Editing a nanobody against an HPt domain-containing protein

The target is an HPt domain-containing protein from Flavobacteriales, and the sequence used here may be just one domain of it. The binding site lies on its helices, where leucine, isoleucine, phenylalanine and methionine side chains share a surface with positively charged lysines and arginines.

The target sequence: MDKHYDLTYLHQVFHGQEAKVRRIVALFVARAEVLDRQMMSCIRQSRLFDLHPVATTLSAGVRMLGLTSLESLVQDIERCSKERVDMHRLPALVSQLHGSLNAVCQSMSQDLARS

The starting binder, a nanobody of 126 residues: QVQLVESGGGLVQAGGSLRLSCAVSGRTSSINAMGWFRQAPGKEREFVATINVEFDITLYADSVKGRFTISRDTAKNMVFLQMNSLKIEDTALYYCAVSRGDVFFLGLSPGEYDYWGQGTQVTVSS

Folding the sequences together gives this model.
């Protein structure tokens, strides 16, 4: 698939109400930016345990939009921060997520502008 | 501040029914999502059902679709979970949760909710 995301679930849930689907995509872009900044702040301040609730919230959006390229990355952040294992990996995982999430959100924003 | 108190849990035989209630008090004017989650011993807290007011949608976990119904009484600030055709695997501590303000996504994740009750135990026996 050339796209980074999949709207099939949202179209099913909203019965083809395109305006609501578009609004949710826009909301994801805005909220994902907030979650990204929160995770980067957690890393900068060495608040690694605070990553878990943020990652769990992002995981919901990742599944909602079929962001398969991000799934394992978010799951790794979730697991490491929740189970407190391999926590030395978290700065790199969050940095990698930042880049990937930014690319997906740019694609979504471009698609919203064409409509 | 929002306070939530669940009730209606108990012991029931498989195939039976229970109705859970959640009384919501405090600053309730900004609640945009209300949901039920459950946690069995040794497992993660999992999504059961949610009413997302912002998007005017009700969602259920696949494992409970057709058996459970979430509803609310806005005038009384109550949220309900009608549970029919109960199975042994439905045994868990059930939590009511609400989000004040914007819900990040659809309300399927615990992280999207600001306030939680203490839970009510549901035990389904064979």
């Amino acid at each position: 698939m050339d796209k980074h995301y999949d709207l099939t679930y949202l179209h099913q849930v909203f019965h083809g109400q395109e305006a609501k689907v578009r609004r949710i995509v826009a909301l994801f872009v805005a909220r994902a930016e907030v979650l990204d900044r929160q995770m980067m702040s957690c890393i900068r301040q060495s608040r690694l345990f605070d990553l878990h609730p943020v990652a769990t919230t992002l995981s919901a959006g990742v599944r909602m939009l079929g962001l398969t390229s991000l799934e394992s990355l978010v799951q790794d952040i979730e697991r490491c921060s929740k189970e407190r294992v391999d926590m030395h990996r978290l700065p790199a995982l969050v940095s990698q997520l930042h880049g990937s999430l930014n690319a997906v959100c740019q694609s979504m924003s471009q698609d919203l502008a064409r409509s | 501040q929002v306070q939530l108190v669940e009730s209606g849990g108990g012991l029931v035989q498989a195939g039976g029914s229970l109705r859970l209630s959640c009384a919501v008090s405090g600053r309730t004017s900004s609640i945009n999502a209300m949901g039920w989650f459950r946690q069995a011993p040794g497992k993660e807290r999992e999504f059961v059902a949610t009413i997302n007011v912002e998007f005017d949608i009700t969602l259920y976990a696949d494992s409970v679709k057709g058996r459970f119904t979430i509803s609310r009484d806005t005038a009384k600030n109550m949220v309900f979970l009608q549970m029919n055709s109960l199975k042994i695997e439905d045994t868990a501590l059930y939590y009511c949760a609400v989000s004040r303000g914007d819900v990040f996504f659809l309300g399927l994740s615990p992280g999207e909710y600001d306030y939680w009750g203490q839970g009510t135990q549901v035990t389904v026996s064979s």

Numbering runs sequentially along each chain rather than by an antibody scheme. All structures and binding outcomes here are computed estimates, untested by experiment.

The nanobody relies mainly on two loops. In CDR2, Phe55 rests against target Phe14, Arg23, Ile24 and Leu27, while Glu54 forms a salt bridge with target Arg23. In CDR3, Phe104, Phe105 and Leu106 provide hydrophobic packing, and Asp102 pairs with target Arg31. Each step edits the template, meaning the best design so far, and every edit is on the binder.

Is binding gained or reduced with p.Leu59Trp + p.Phe105Asn + p.Glu112Asn? Greatly reduced, the prediction says, so the template stands. Binder Phe105 spans target Phe28, Arg31, Leu35, Thr57, Ala60, Gly61 and Met64, whereas Leu59 meets target Val13 and Glu112 only grazes target Ala60. The variant cannot be placed reliably. Trading that broad ring for a small polar amide is a likely cause, though the edits are not separated.

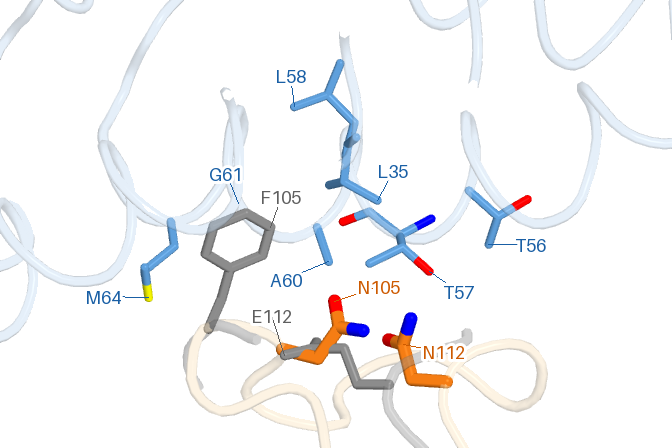
Binder edits p.Phe105Asn + p.Glu112Asn near target Leu35, Thr57, Ala60 and Met64, with old side chains gray, new ones orange and target residues blue. Dashes in these pictures mark polar contacts in a single prediction; the text follows the consensus of the predictions, so the two can differ.

Does p.Leu108Pro + p.Ser109Arg reduce binding to the target? Yes, predicted binding falls sharply, and both edits are dropped. In the template, Leu108 brushes target Tyr9, and Ser109 lies close to target Thr56, Thr57 and Ala60. No convincing complex emerges afterward. Proline may distort the loop, or arginine may need more room than serine leaves.

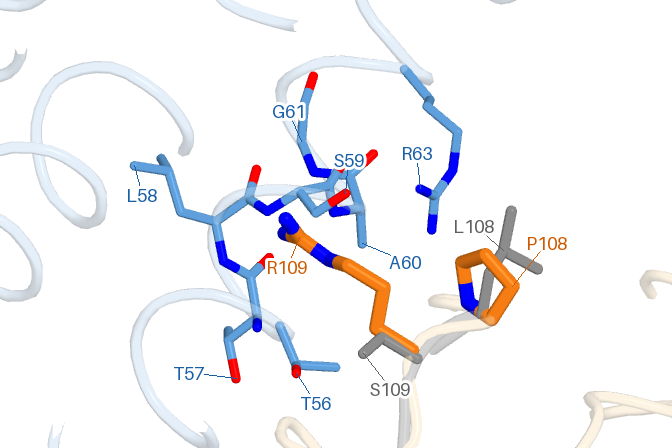
The p.Ser109Arg + p.Leu108Pro variant laid onto the earlier pose, near target Thr56, Thr57, Ala60 and Arg63.

Is it true that p.Phe104Ile + p.Phe105Tyr + p.Ser109Asn would impair recognition? Not true; modeled recognition stays about steady, and the template is retained. Binder position 104 moves from target Arg31, Leu35 and Thr57 to Ile24, Leu27 and Phe28. Binder Tyr105 keeps much of the ring's packing and hydrogen-bonds to the backbone of target Phe28 and Ala32, while Asn109 remains peripheral. The nanobody shifts, gaining CDR2 contacts with target Arg63 and Met64 but losing others, including the salt bridge from its Glu44 to target Lys82. Gains and losses seem to cancel.

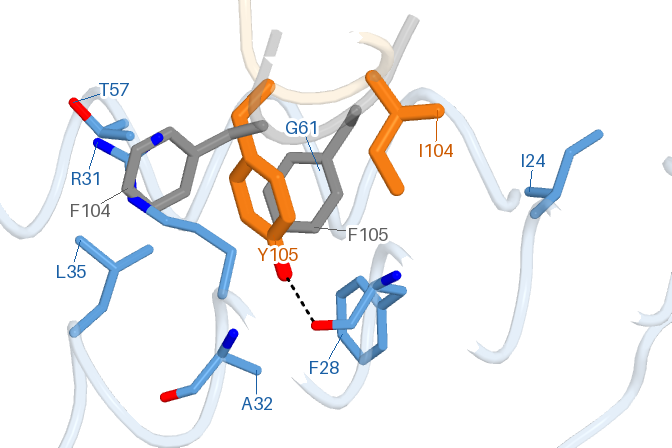
Edits p.Phe105Tyr + p.Phe104Ile among target Ile24, Phe28, Arg31 and Ala32.

Does p.Phe55Tyr + p.Gly111Arg make the binder stick better? No, computed binding is much worse, and neither edit is kept. Binder Phe55 occupies the largely nonpolar patch around target Phe14 and Ile24, and Gly111 just reaches target Thr57. The variant has no dependable placement. Burying a hydroxyl could be costly, as could replacing a flexible glycine with a long, charged residue.

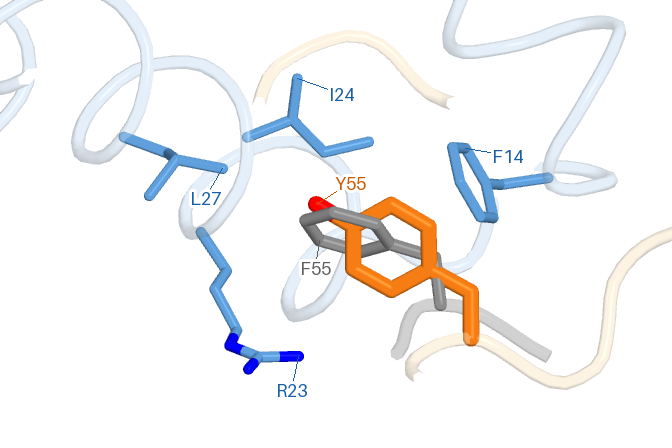
Edit p.Phe55Tyr laid onto the earlier pose, beside target Phe14, Arg23, Ile24 and Leu27.

Is p.Arg100Ser + p.Leu108Val + p.Ser109Lys any cause for worry? Yes, binding is predicted to worsen greatly, so the template stays. Binder Arg100 has no consistent target contact, and Leu108 and Ser109 touch only lightly, so lost contacts hardly explain why the complex becomes uncertain. A long positive side chain at 109 is again a suspect.

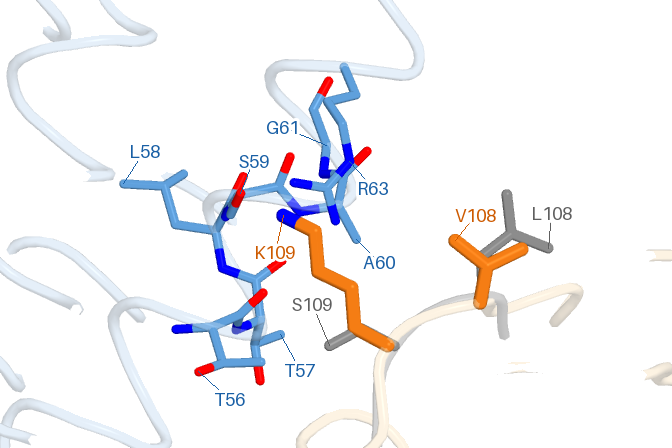
Edits p.Ser109Lys + p.Leu108Val laid onto the earlier pose, near target Thr56, Thr57 and Ala60.

Is the p.Phe104Val + p.Ser109Ile variant a stronger binder? Yes, it is predicted to be far stronger, and it becomes the template. Binder Val104 settles on target Leu27 and Phe28, in place of the old ring's contacts with Arg31, Leu35 and Thr57. Binder Ile109 presses against target Thr57 and Ala60, which serine only skimmed. Binder Phe55 also gains a backbone hydrogen bond with target Lys20, although some contacts with target Val13, Arg23 and Leu35 disappear. Branched nonpolar side chains appear to suit these surfaces, but the credit belongs to the pair.

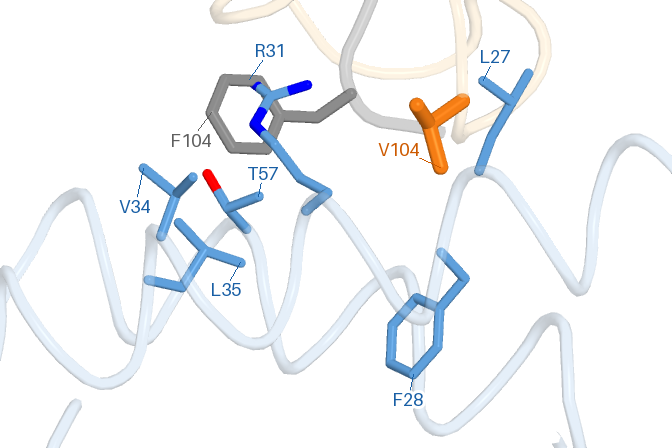
Edit p.Phe104Val near target Leu27, Phe28, Arg31 and Leu35.

Is binding gained or reduced with p.Phe105His + p.Leu106Phe? Reduced by a wide margin in the prediction, so both are discarded. Binder Phe105 still bridges target Phe28 and Ala60, and Leu106 fits against target Phe14, Ile24 and Met64. The edited nanobody finds no clear position. Histidine may be too polar for the first spot, or phenylalanine too bulky for the second.

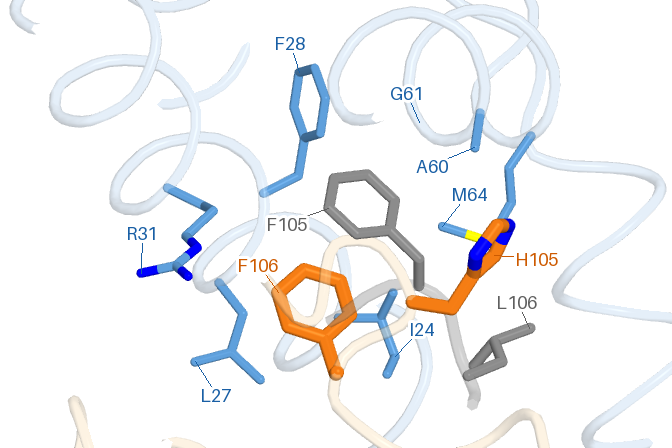
Edits p.Phe105His + p.Leu106Phe near target Ile24, Phe28, Ala60 and Met64.

Does p.Leu59Trp + p.Val104Thr + p.Leu108Phe reduce binding? Yes, modeled binding drops steeply, leaving the template unchanged. Threonine resembles valine in shape but would bring a hydroxyl to nonpolar target Leu27 and Phe28. The other edits would put larger rings by target Val13 and Tyr9. Without a trustworthy complex, polarity and crowding both remain possible explanations.

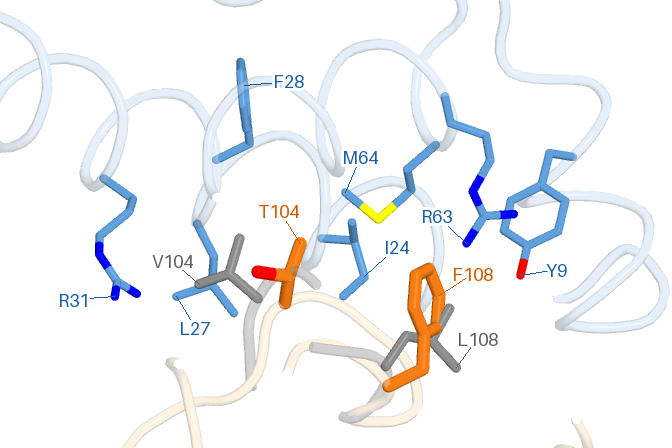
Edits p.Val104Thr + p.Leu108Phe laid onto the earlier pose, with target Tyr9, Leu27 and Phe28.

Would p.Phe55Val + p.Phe105Val + p.Leu106Trp impair recognition? Yes, severely, according to the prediction, and the edits are set aside. The binder gives up the rings covering target Phe14 and Phe28, while a large indole replaces the leucine beside target Met64. No well-defined complex results, plausibly because the interface is underfilled in some places and overfilled in another.

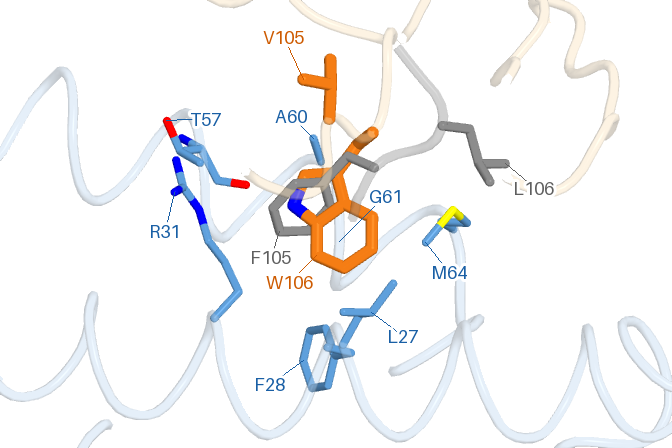
Edits p.Leu106Trp + p.Phe105Val near target Leu27, Phe28, Ala60 and Met64.

Does p.Leu59Arg + p.Asp102Ser + p.Leu108Phe help the binder stick? No, computed binding is worse, so the template holds. Binder Leu59 packs against target Val13, but Arg59 merely brushes it and target Tyr9. Binder Ser102 gains packing with target Leu27, Ile57 picks up target Val13, and Phe108 stays at the edge of target Tyr9. Losing the leucine's nonpolar contact may matter, but these mixed changes do not clearly explain the decline.

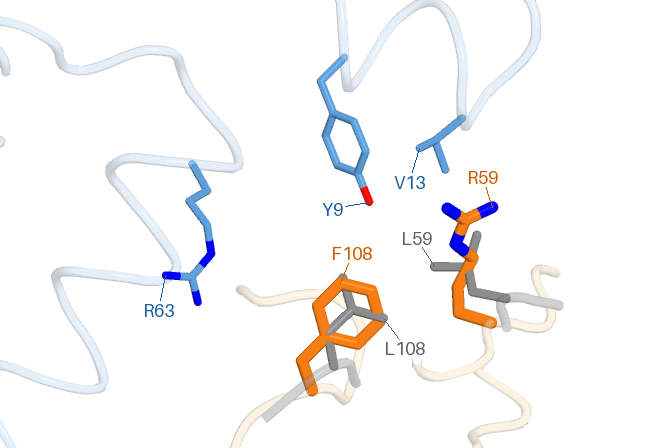
Edits p.Leu59Arg + p.Leu108Phe beside target Tyr9, Val13 and Arg63.

Is p.Glu54Ile + p.Val104Tyr + p.Phe105Pro a concern for binding? Yes, binding is expected to be far weaker, and none of the edits carries forward. The nanobody sits differently. Its position 54 leaves target Arg23 for Thr57 and Ala60, and its position 104 leaves target Leu27 and Phe28 for Ala60 and Arg63. Binder Pro105 scarcely reaches target Tyr9 and Met64. Removing the ring and constraining the backbone may help undo the original fit.

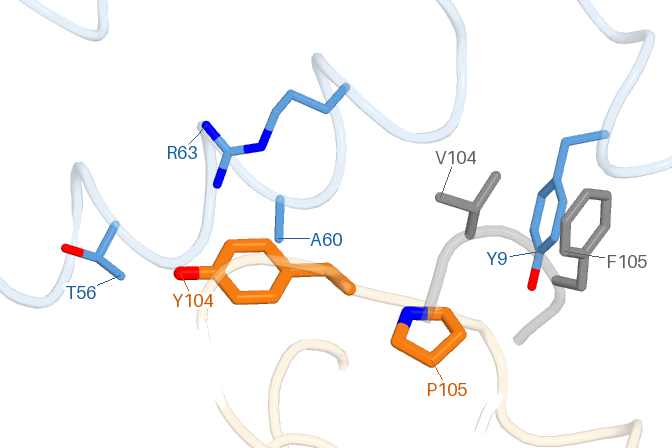
Edits p.Phe105Pro + p.Val104Tyr, with the old binder laid onto the new pose near target Tyr9, Thr56, Ala60 and Arg63.

Is the p.Ile57Gly + p.Phe105Leu variant a stronger binder? No, it is modeled as much weaker and is not adopted. Glycine removes the side chain resting on target Phe14, and leucine replaces the flat ring between target Phe28 and Gly61. The bound arrangement becomes uncertain. Hydrophobicity alone may not suffice at binder position 105, though the glycine could also be responsible.

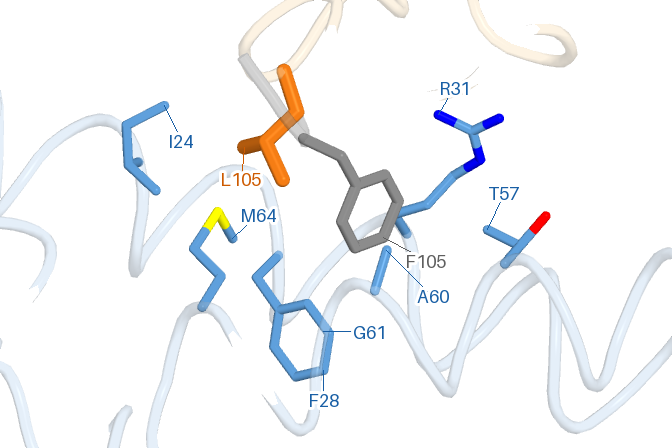
Edit p.Phe105Leu laid onto the earlier pose, among target Phe28, Arg31, Thr57 and Gly61.

Is binding gained or reduced with p.Phe55Leu + p.Asp102Tyr + p.Leu108Met? Predicted binding is greatly reduced, and the template remains. Binder Asp102 and Leu108 make only glancing contacts, whereas Phe55 lies against target Phe14, Arg23 and Ile24. That makes the lost ring a reasonable suspect, although the variant yields no reliable structure to check.

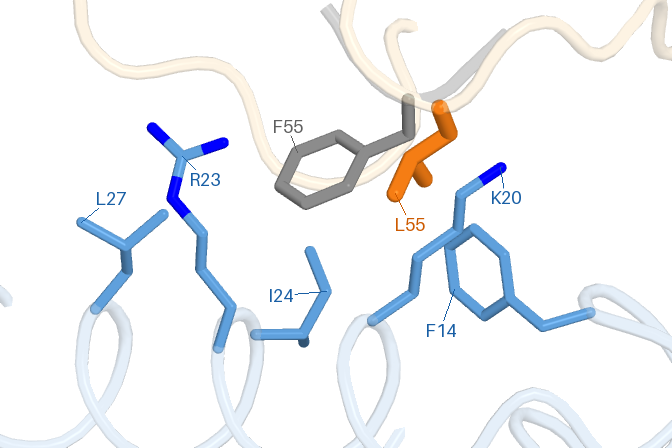
Edit p.Phe55Leu laid onto the earlier pose, near target Phe14, Lys20, Arg23 and Ile24.

Does p.Glu54Gln + p.Asp56Thr + p.Val103Ile reduce binding? No, it increases predicted binding, and this becomes the template. Binder Gln54 gives up the salt bridge and only grazes target Arg23 and Leu27. Binder Thr56, like the aspartate before it, brushes target Lys20, and position 103 swaps a light touch on target Ile24 for one on Leu27. Elsewhere, binder Asp102 now packs against target Leu27, Leu106 gains target Leu10 but loses Ile24, and binder Leu59 releases target Val13. The edited residues' own contacts do not explain the gain, which may come from the loops resettling.

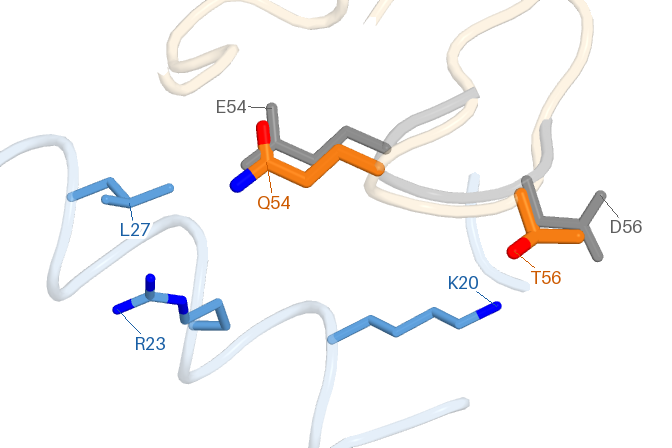
Edits p.Glu54Gln + p.Asp56Thr beside target Lys20, Arg23 and Leu27.

Is it true that p.Phe55His + p.Asp102Ala + p.Leu106Gly would impair recognition? True, modeled recognition suffers badly, so the template is kept. Histidine would make the ring against target Phe14 and Ile24 more polar, and alanine shortens the side chain on target Leu27. Glycine deletes the one covering target Tyr9, Leu10, Phe14 and Met64. No credible complex remains, probably because so much packing is removed.

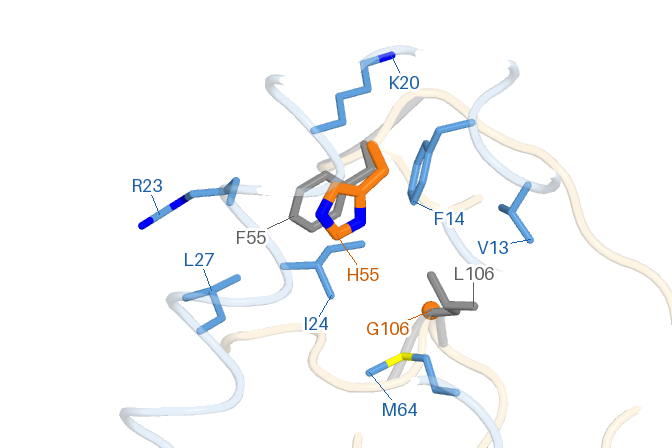
Edits p.Phe55His + p.Leu106Gly laid onto the earlier pose, near target Phe14, Arg23, Ile24 and Met64.

The best design overall carries p.Glu54Gln + p.Asp56Thr + p.Val103Ile + p.Phe104Val + p.Ser109Ile. It is predicted to bind far better than the starting nanobody, and its interface is modeled with confidence.

The final sequence: QVQLVESGGGLVQAGGSLRLSCAVSGRTSSINAMGWFRQAPGKEREFVATINVQFTITLYADSVKGRFTISRDTAKNMVFLQMNSLKIEDTALYYCAVSRGDIVFLGLIPGEYDYWGQGTQVTVSS

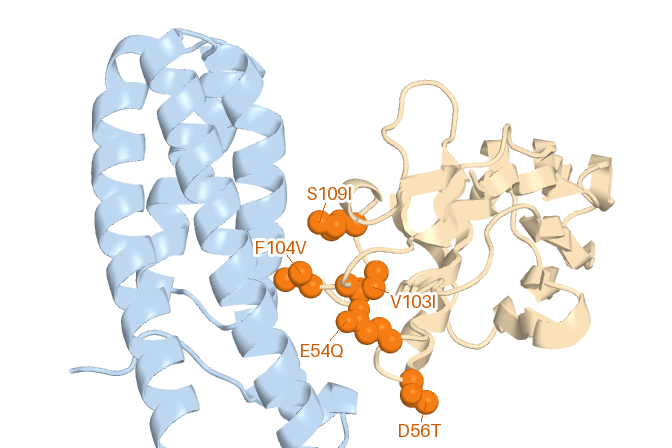
The whole final complex, with the target pale blue, the binder pale orange and side chains that differ from the start as orange spheres.

For this target, the predictions favor closely fitted hydrophobic packing. Binder Phe55 covers the patch around target Phe14, Ile24 and Leu27, with Ile57 alongside. Binder Phe105 reaches from target Phe28 and Arg31 to Thr57, Ala60 and Gly61, and tyrosine is its only replacement in a variant that holds steady. Leucine is favored at binder position 106, and the largest gain comes with valine at 104 and isoleucine at 109 together. Framework Glu44 retains its salt bridge to target Lys82, while the one to target Arg23 appears dispensable.

Because the edits come in groups, the cautions are inferences. The predictions disfavor variants that replace binder Phe55, remove the six-membered ring at 105, greatly resize Leu106, add a hydroxyl at 104 or put a long positive side chain at 109. Variants altering binder Leu59 or Leu108 also fare poorly. What they favor is keeping the aromatic anchors at 55 and 105 and surrounding them with branched nonpolar side chains.